Scientist: The target is an RNA polymerase sigma-70 region 2 domain-containing protein from Micrococcales: MSTDNEIIERSRESPGAFAEVFDRHARTVHRYAARRLDAGVADDVMSETFLVAFERRTAFDGSANALPWLLGIATNLIKKHAPLEARAWKGNFQC

The starting minibinder is: QEEEEEEEERLAELFQLALELAEAVKRGLSEAAQELLAKVIEAFNAGDREELKEALKELFKLYYKYKKAKEAAKQ

This is the structural model for those sequences.
């Protein structure tokens, strides 16, 4: 299987095939989270990103590269776990 | 009725992915992988989707760690 879309489509009938999406992108998603969170929370965000992606795989847009979609999910999860110094949340409880 | 069938399908999908990850890690004879596999089976038999999702999140983390360690050891 060459594209992420092809793997994700196959994972609809054979759910175990989704492990290939994890194999391809887990390191990138983990590094993305680790730049924004401490190590233990980054591990949790990485694993939850792929769980959410798996459950929502029928809504994937068919792109050959799923990384932007995965990073979008991770971004939302990062916001839930730790509103960082980014102040994008307005009213961060640090003060 | 249709919602019950959909829920059972979602549970089965989570279970199949969890089995794939657990079997891959189990080949390393890890005690942690065996405990997670038992938890996956118990959650599936109980129809407990939330417990299965929690076990799957732990499996993703264990699988990631295992794959990284295996690649490093082959160097």
């Amino acid at each position: 299987m060459s594209t992420d879309n092809e793997i994700i489509e196959r994972s609809r009938e054979s759910p175990g095939a989704f492990a290939e999406v994890f194999d391809r992108h887990a390191r990138t998603v983990h590094r993305y989270a680790a730049r924004r969170l401490d190590a233990g929370v980054a591990d949790d965000v990485m694993s939850e990103t792929f769980l959410v992606a798996f459950e929502r795989r029928t809504a994937f847009d068919g792109s050959a590269n799923a990384l932007p979609w995965l990073l979008g999910i991770a971004t939302n999860l990062i916001k839930k776990h730790a509103p960082l110094e980014a102040r994008a949340w307005k009213g961060n409880f640090q003060c | 009725q249709e919602e019950e069938e959909e829920e059972e399908e979602r549970l089965a999908e989570l279970f199949q992915l969890a089995l794939e990850l657990a079997e891959a890690v189990k080949r390393g004879l890890s005690e942690a992988a065996q405990e997670l596999l038992a938890k996956v089976i118990e959650a599936f038999n109980a129809g407990d989707r939330e417990e299965l999702k929690e076990a799957l999140k732990e499996l993703f983390k264990l699988y990631y760690k295992y794959k990284k360690a295996k690649e490093a050891a082959k160097q």

Colleague: All structures and binding changes here are computed predictions, with no measurement to confirm them.

Scientist: Could F60V with K67R cost the binder some of its grip?

Colleague: Yes, the predicted grip loosens. Phe60, in the binder's third helix, rests against the target's Phe22, Ser47, Phe50 and Leu51, and valine reaches only the first two. Arg67 keeps lysine's salt bridge to target Asp23, so the lost hydrophobic packing is the likelier cause.

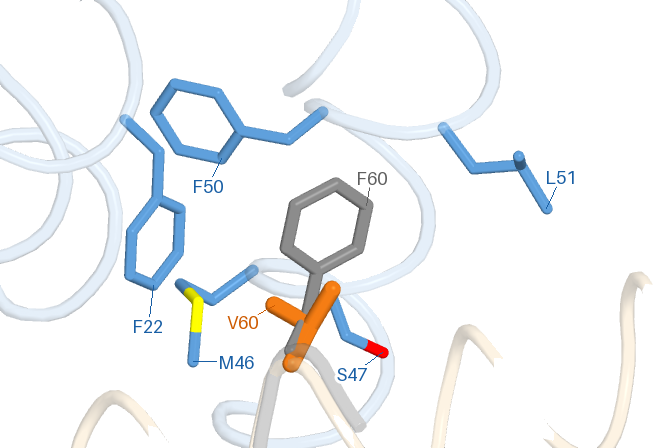
F60V beside target Phe22, Phe50 and Leu51, with the old side chain gray, the new one orange and target residues blue. Here and below, any dashes link polar atoms that lie close in one sampled model; the discussion ignores those that don't recur across predictions.

Scientist: Is L17D with L21M tolerated without loss of affinity?

Colleague: No, predicted affinity drops sharply, and no reliable bound arrangement emerges. In the binder's first helix, Leu17 lies against target Phe18 and Phe54, while Leu21 only grazes target Ala19. Burying a charge against those rings is probably costly.

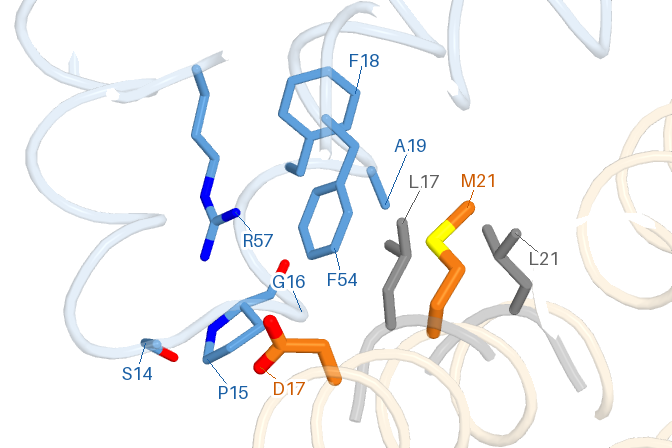
L17D and L21M laid onto the parent's pose, near target Phe18, Ala19 and Phe54.

Scientist: Is the K53T, Y64F mutant a stronger binder than the parent?

Colleague: No, it is predicted to be weaker. Thr53 still touches target Leu51 but loses lysine's salt bridge to target Glu55. Phe64 keeps tyrosine's packing against the target's Phe22, Ala26, Arg27, His30 and Met46, making the missing charge pair the main suspect.

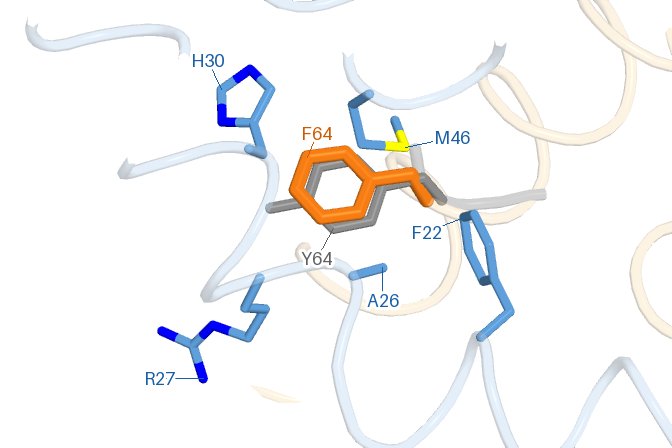
Y64F among target Phe22, Ala26, Arg27, His30 and Met46.

Scientist: Could L56E loosen the grip?

Colleague: Yes, the modelled grip loosens greatly, leaving no dependable pose. Leu56 only brushes target Leu51, so lost contact hardly explains it. Perhaps the charge disturbs the binder's own packing or the greasy edge of the interface.

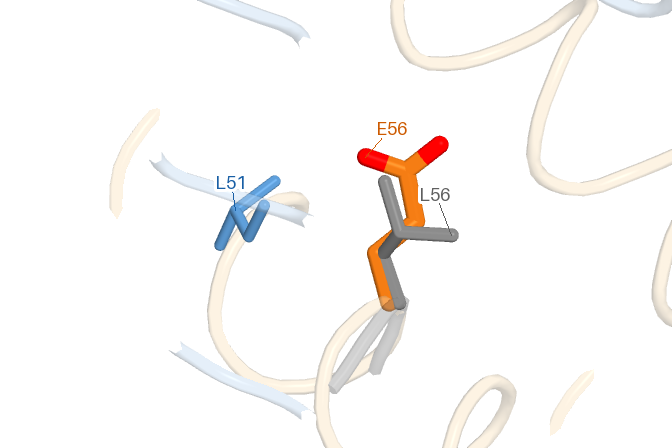
L56E beside target Leu51.

Scientist: Is L17W with L21W tolerated?

Colleague: No, predicted affinity falls. Trp17 adds target Pro15 and Gly16 to leucine's partners, and Trp21 reaches target Ala19 and Phe22. Binder Glu20 gains a hydrogen bond to the target backbone, but binder Glu13 leaves target Pro15 and binder Arg49 loses its salt bridge to target Glu55. The bulky rings may shift how the binder sits.

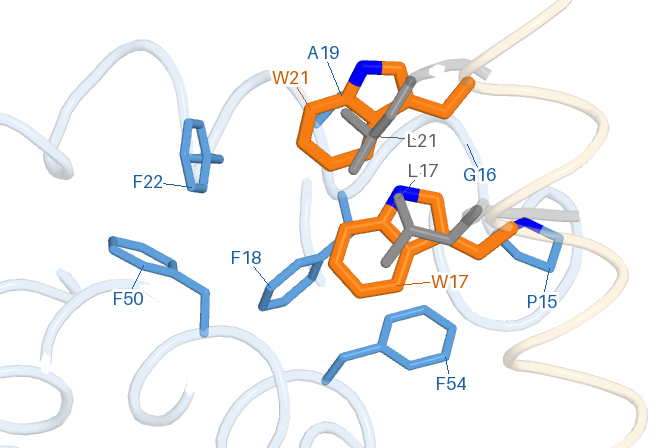
L17W and L21W near target Pro15, Phe18, Ala19 and Phe22.

Scientist: Does L17F bind more strongly than the parent?

Colleague: No, more weakly in the prediction. The ring adds the target's Pro15, Gly16 and Ala19, but binder Glu13 stops packing against target Phe54. Touching more residues need not mean fitting better.

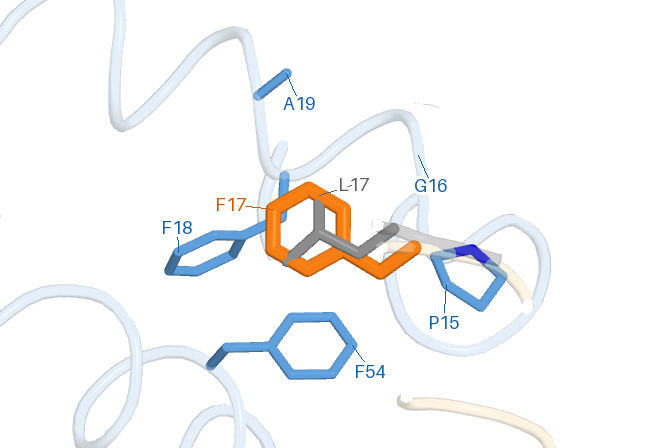
L17F among target Pro15, Gly16, Phe18, Ala19 and Phe54.

Scientist: Could R10E with L21M cost some grip?

Colleague: No, the computed grip stays about the same. Met21 settles against target Ala19 and Phe22. Arg10 has no lasting target contact, but glutamate there brings a like charge near target Glu55, and binder Arg49 loses its bridge to that residue. Gains and losses may cancel.

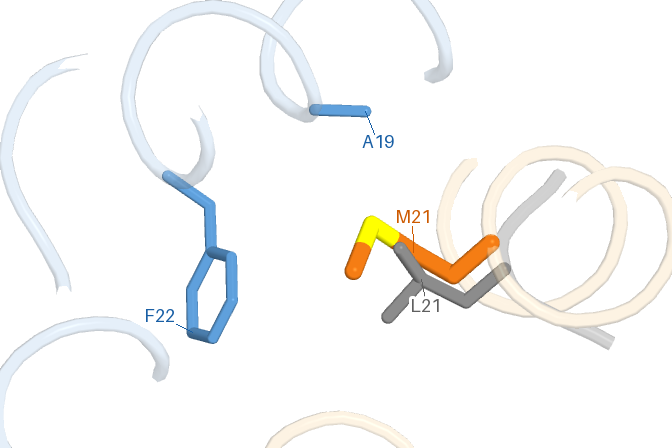
L21M beside target Ala19 and Phe22.

Scientist: Does affinity survive L17V?

Colleague: Not fully, as the prediction shows a loss. Valine keeps target Phe54 but loses target Phe18, apparently being too short to span both.

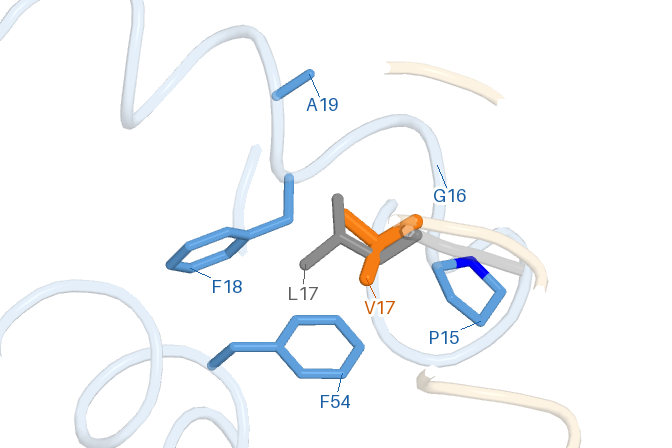
L17V near target Phe18 and Phe54.

Scientist: Is the L17Y, L56T mutant stronger than the parent?

Colleague: No, it is predicted to be far weaker, with no trustworthy pose. Both mutations put hydroxyls where the parent has leucine, one facing target Phe18 and Phe54, the other near target Leu51. Either could be responsible.

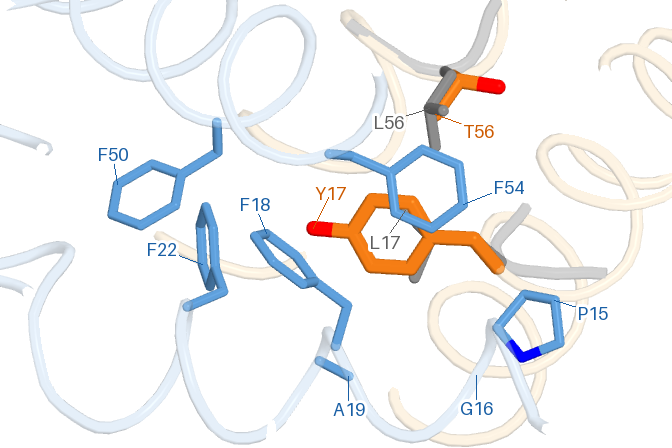
L17Y and L56T, with target Phe18, Phe22, Phe50 and Phe54.

Scientist: Could Y63L with Y64F weaken the hold?

Colleague: No, the modelled hold is roughly unchanged. Leu63 keeps target Phe22 but gives up tyrosine's packing and hydrogen bond with target Asp23. Phe64 keeps all its partners except Phe22. Neither hydroxyl seems essential, which strengthens the suspicion of K53T earlier.

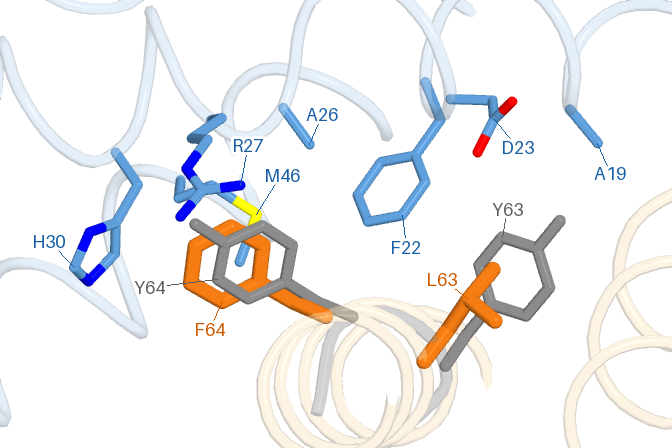
Y63L and Y64F near target Phe22, Asp23, Arg27 and His30.

Scientist: Is F60Y tolerated?

Colleague: No, computed affinity falls. Tyrosine touches the same four target residues, and binder Leu17 even gains target Ala19, so the contacts don't explain it. The hydroxyl may be poorly accommodated in this hydrophobic patch.

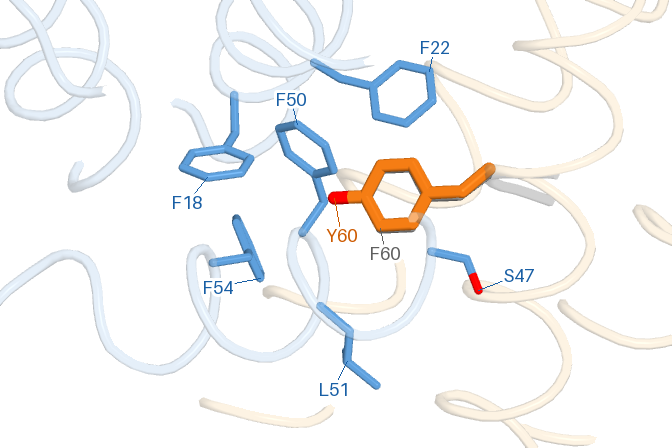
F60Y among target Phe22, Ser47, Phe50 and Leu51.

Scientist: Does E13D with L17I outperform the parent?

Colleague: No, the two are predicted to be about equivalent. Asp13 preserves the salt bridge to target Arg57 and the packing against target Pro15 and Phe54. Ile17 keeps both target phenylalanines and adds Pro15, Gly16 and Ala19. A nonpolar side chain of leucine's size seems to fit.

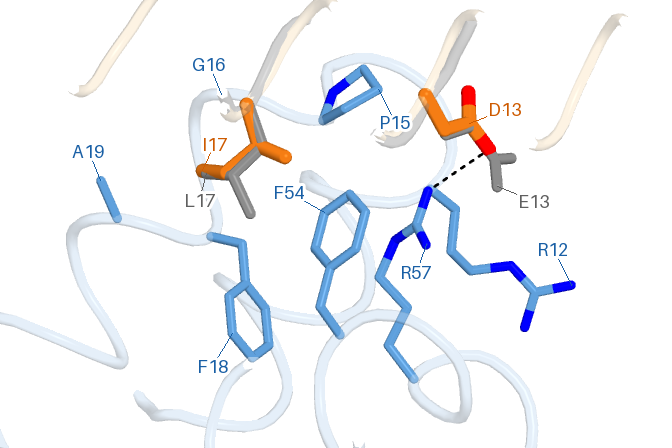
E13D and L17I near target Pro15, Phe18, Phe54 and Arg57.

Scientist: Could K53R with Y64H cost some grip?

Colleague: Yes, the predicted grip slackens. Arg53 retains the bridge to target Glu55, though it stops packing against it. His64 keeps only target Phe22 and Met46, losing Ala26, Arg27 and His30. The smaller, more polar ring is the likelier culprit.

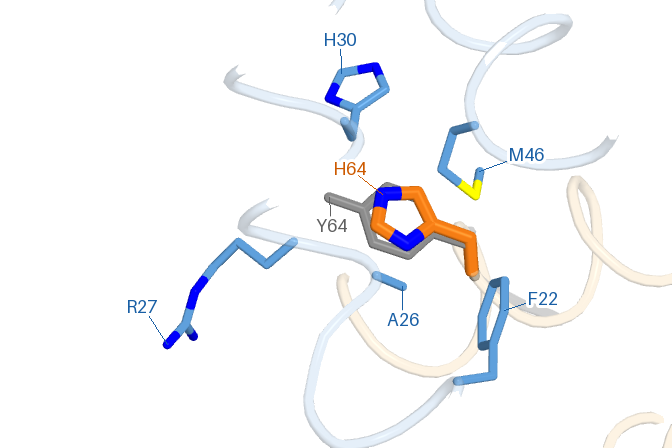
Y64H near target Phe22, Ala26, Arg27, His30 and Met46.

Scientist: Is K67R tolerated on its own?

Colleague: Yes, with predicted affinity essentially unchanged. Either positive side chain pairs with target Asp23. That points to F60V as the source of the first mutant's loss.

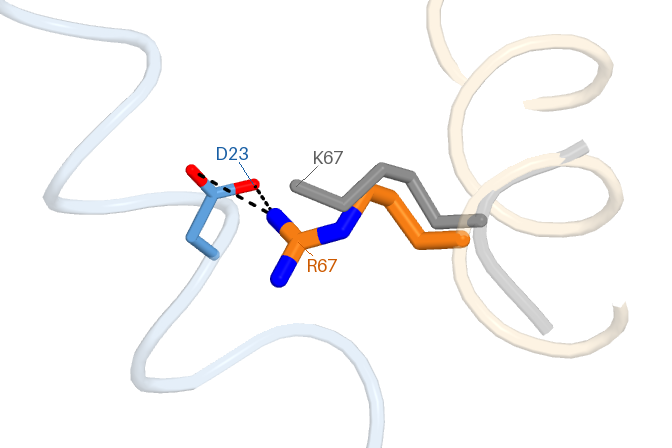
K67R beside target Asp23.

Scientist: Is L17W alone stronger than the parent?

Colleague: No, it is modelled as weaker. Tryptophan adds target Ala19 and Phe50, while binder Lys53 stops packing against target Glu55. Every aromatic substitution at 17 has come with a setback, suggesting a poor match in shape.

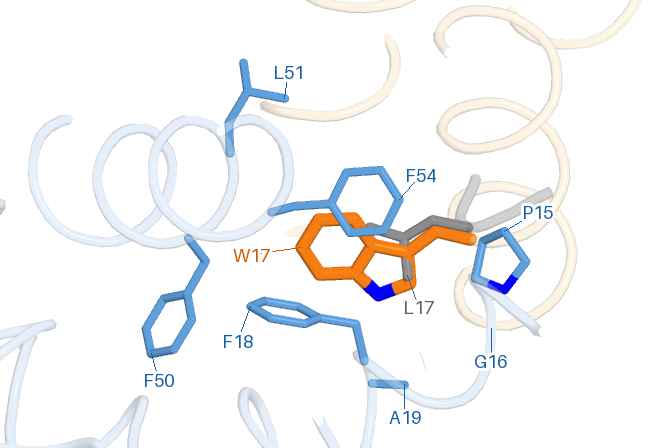
L17W among target Phe18, Ala19, Phe50 and Phe54.

Scientist: Could E23K loosen the binder's grip?

Colleague: No, the predicted grip tightens, and this mutant becomes the parent. Binder position 23, in the first helix, has no persistent target contact either way, although binder Leu17 gains target Ala19. The contacts explain little, but a less negative binder may suit this acidic target surface.

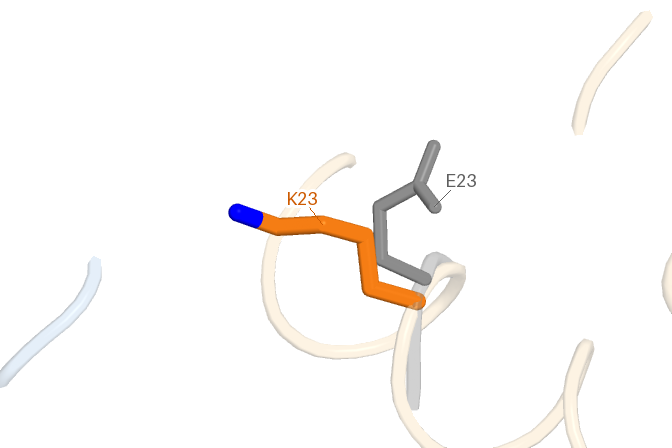
E23K, with no target residue close enough to draw.

Scientist: Is S30P with K53R tolerated?

Colleague: Yes, and predicted affinity improves greatly, so both mutations carry forward. Arg53 keeps lysine's packing against target Leu51 and Glu55, along with the salt bridge. Binder Leu56 now packs against Leu51, and binder Lys57 against target Ser47. Meanwhile, binder Leu17 loses target Ala19, and binder Glu71 loses a salt bridge to target Arg27.

Scientist: Which mutation deserves the credit?

Colleague: Neither is isolated. Position 30 makes no lasting target contact, but proline might steady the start of the binder's second helix, while arginine offers a broader charged group to Glu55.

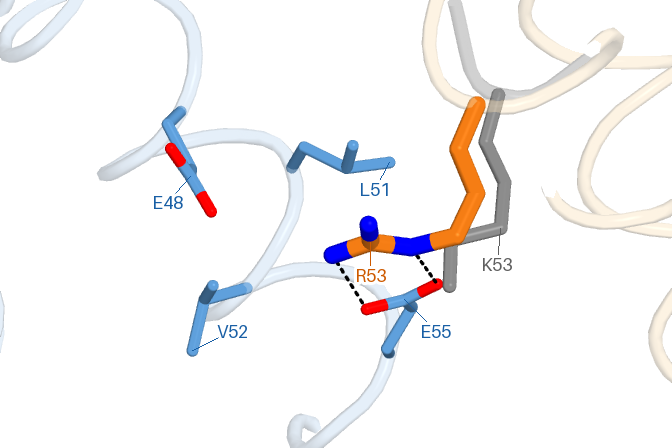
K53R near target Glu48, Leu51, Val52 and Glu55.

Scientist: Is K70I stronger than this new parent?

Colleague: No, its predicted binding is about equal, and the parent stays. Neither side chain engages the target steadily, so the added hydrophobic surface seems to have nothing to meet.

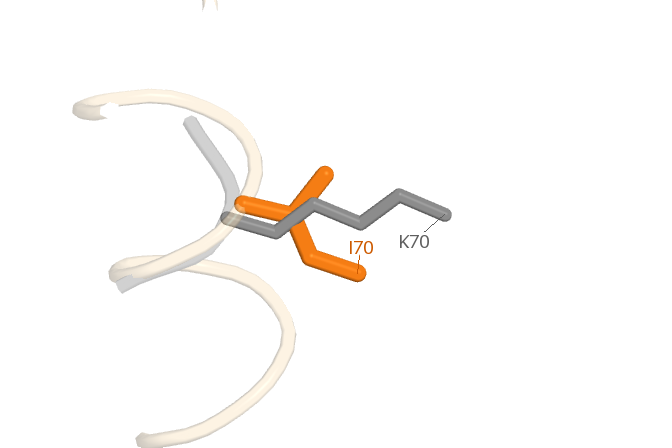
K70I, with no target residue close enough to draw.

Scientist: Could E20T with K67L cost some grip?

Colleague: No, the computed grip tightens, and both are kept. Thr20 rests against target Gly16 as glutamate does, without the charge. Leu67 trades the salt bridge to target Asp23 for packing against Phe22 and Asp23, and binder Glu71 regains target Arg27. Broader hydrophobic cover may help, though the two mutations can't be separated.

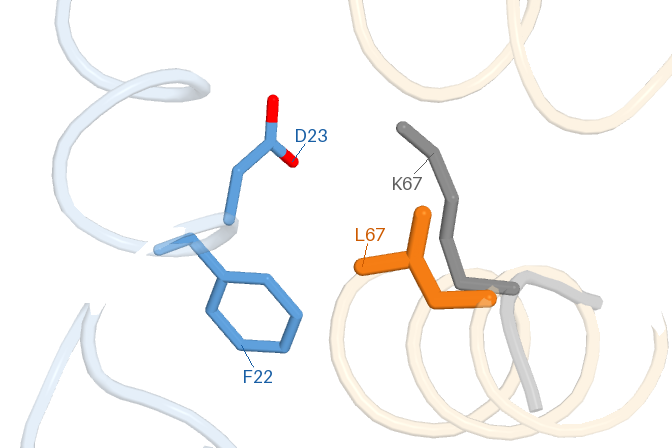
K67L beside target Phe22 and Asp23.

Scientist: Which design comes out best overall?

Colleague: That last mutant, which carries E20T, E23K, S30P, K53R and K67L. It has a confidently modelled interface and is predicted to bind far better than the start: QEEEEEEEERLAELFQLALTLAKAVKRGLPEAAQELLAKVIEAFNAGDREELREALKELFKLYYKYLKAKEAAKQ

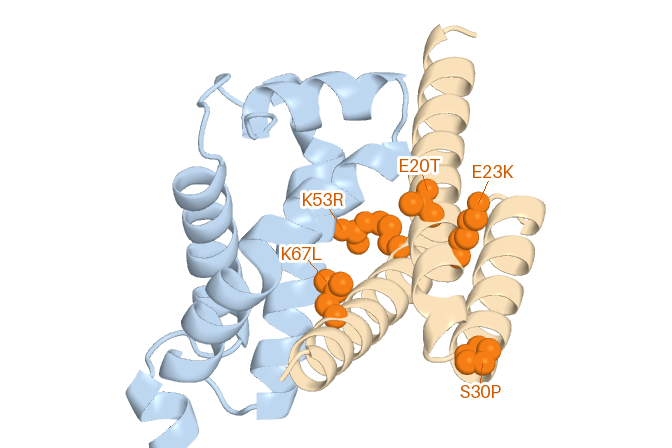
The final complex, with the target pale blue, the binder pale orange and the side chains that differ from the start as orange spheres.

Scientist: So what does this target want from a binder?

Colleague: The predictions favor a closely fitted hydrophobic center. That means leucine or perhaps isoleucine at binder position 17 against target Phe18 and Phe54, leucine at 56, and phenylalanine at 60 against target Phe22, Phe50 and Leu51. Position 64 suits tyrosine or phenylalanine, reaching toward target His30 and Met46, and leucine at 67 can extend the cover over target Phe22.

Around the rim, they favor complementary charges: an acid at binder position 13 for target Arg57, and a long positive side chain at 53 for target Glu55. Lys23, Pro30 and Thr20 are worth keeping in the binder, though only Lys23 has support on its own.

They disfavor charged or polar replacements at 17 and 56, valine or aromatic rings at 17, valine or tyrosine at 60, and probably threonine at 53 and histidine at 64.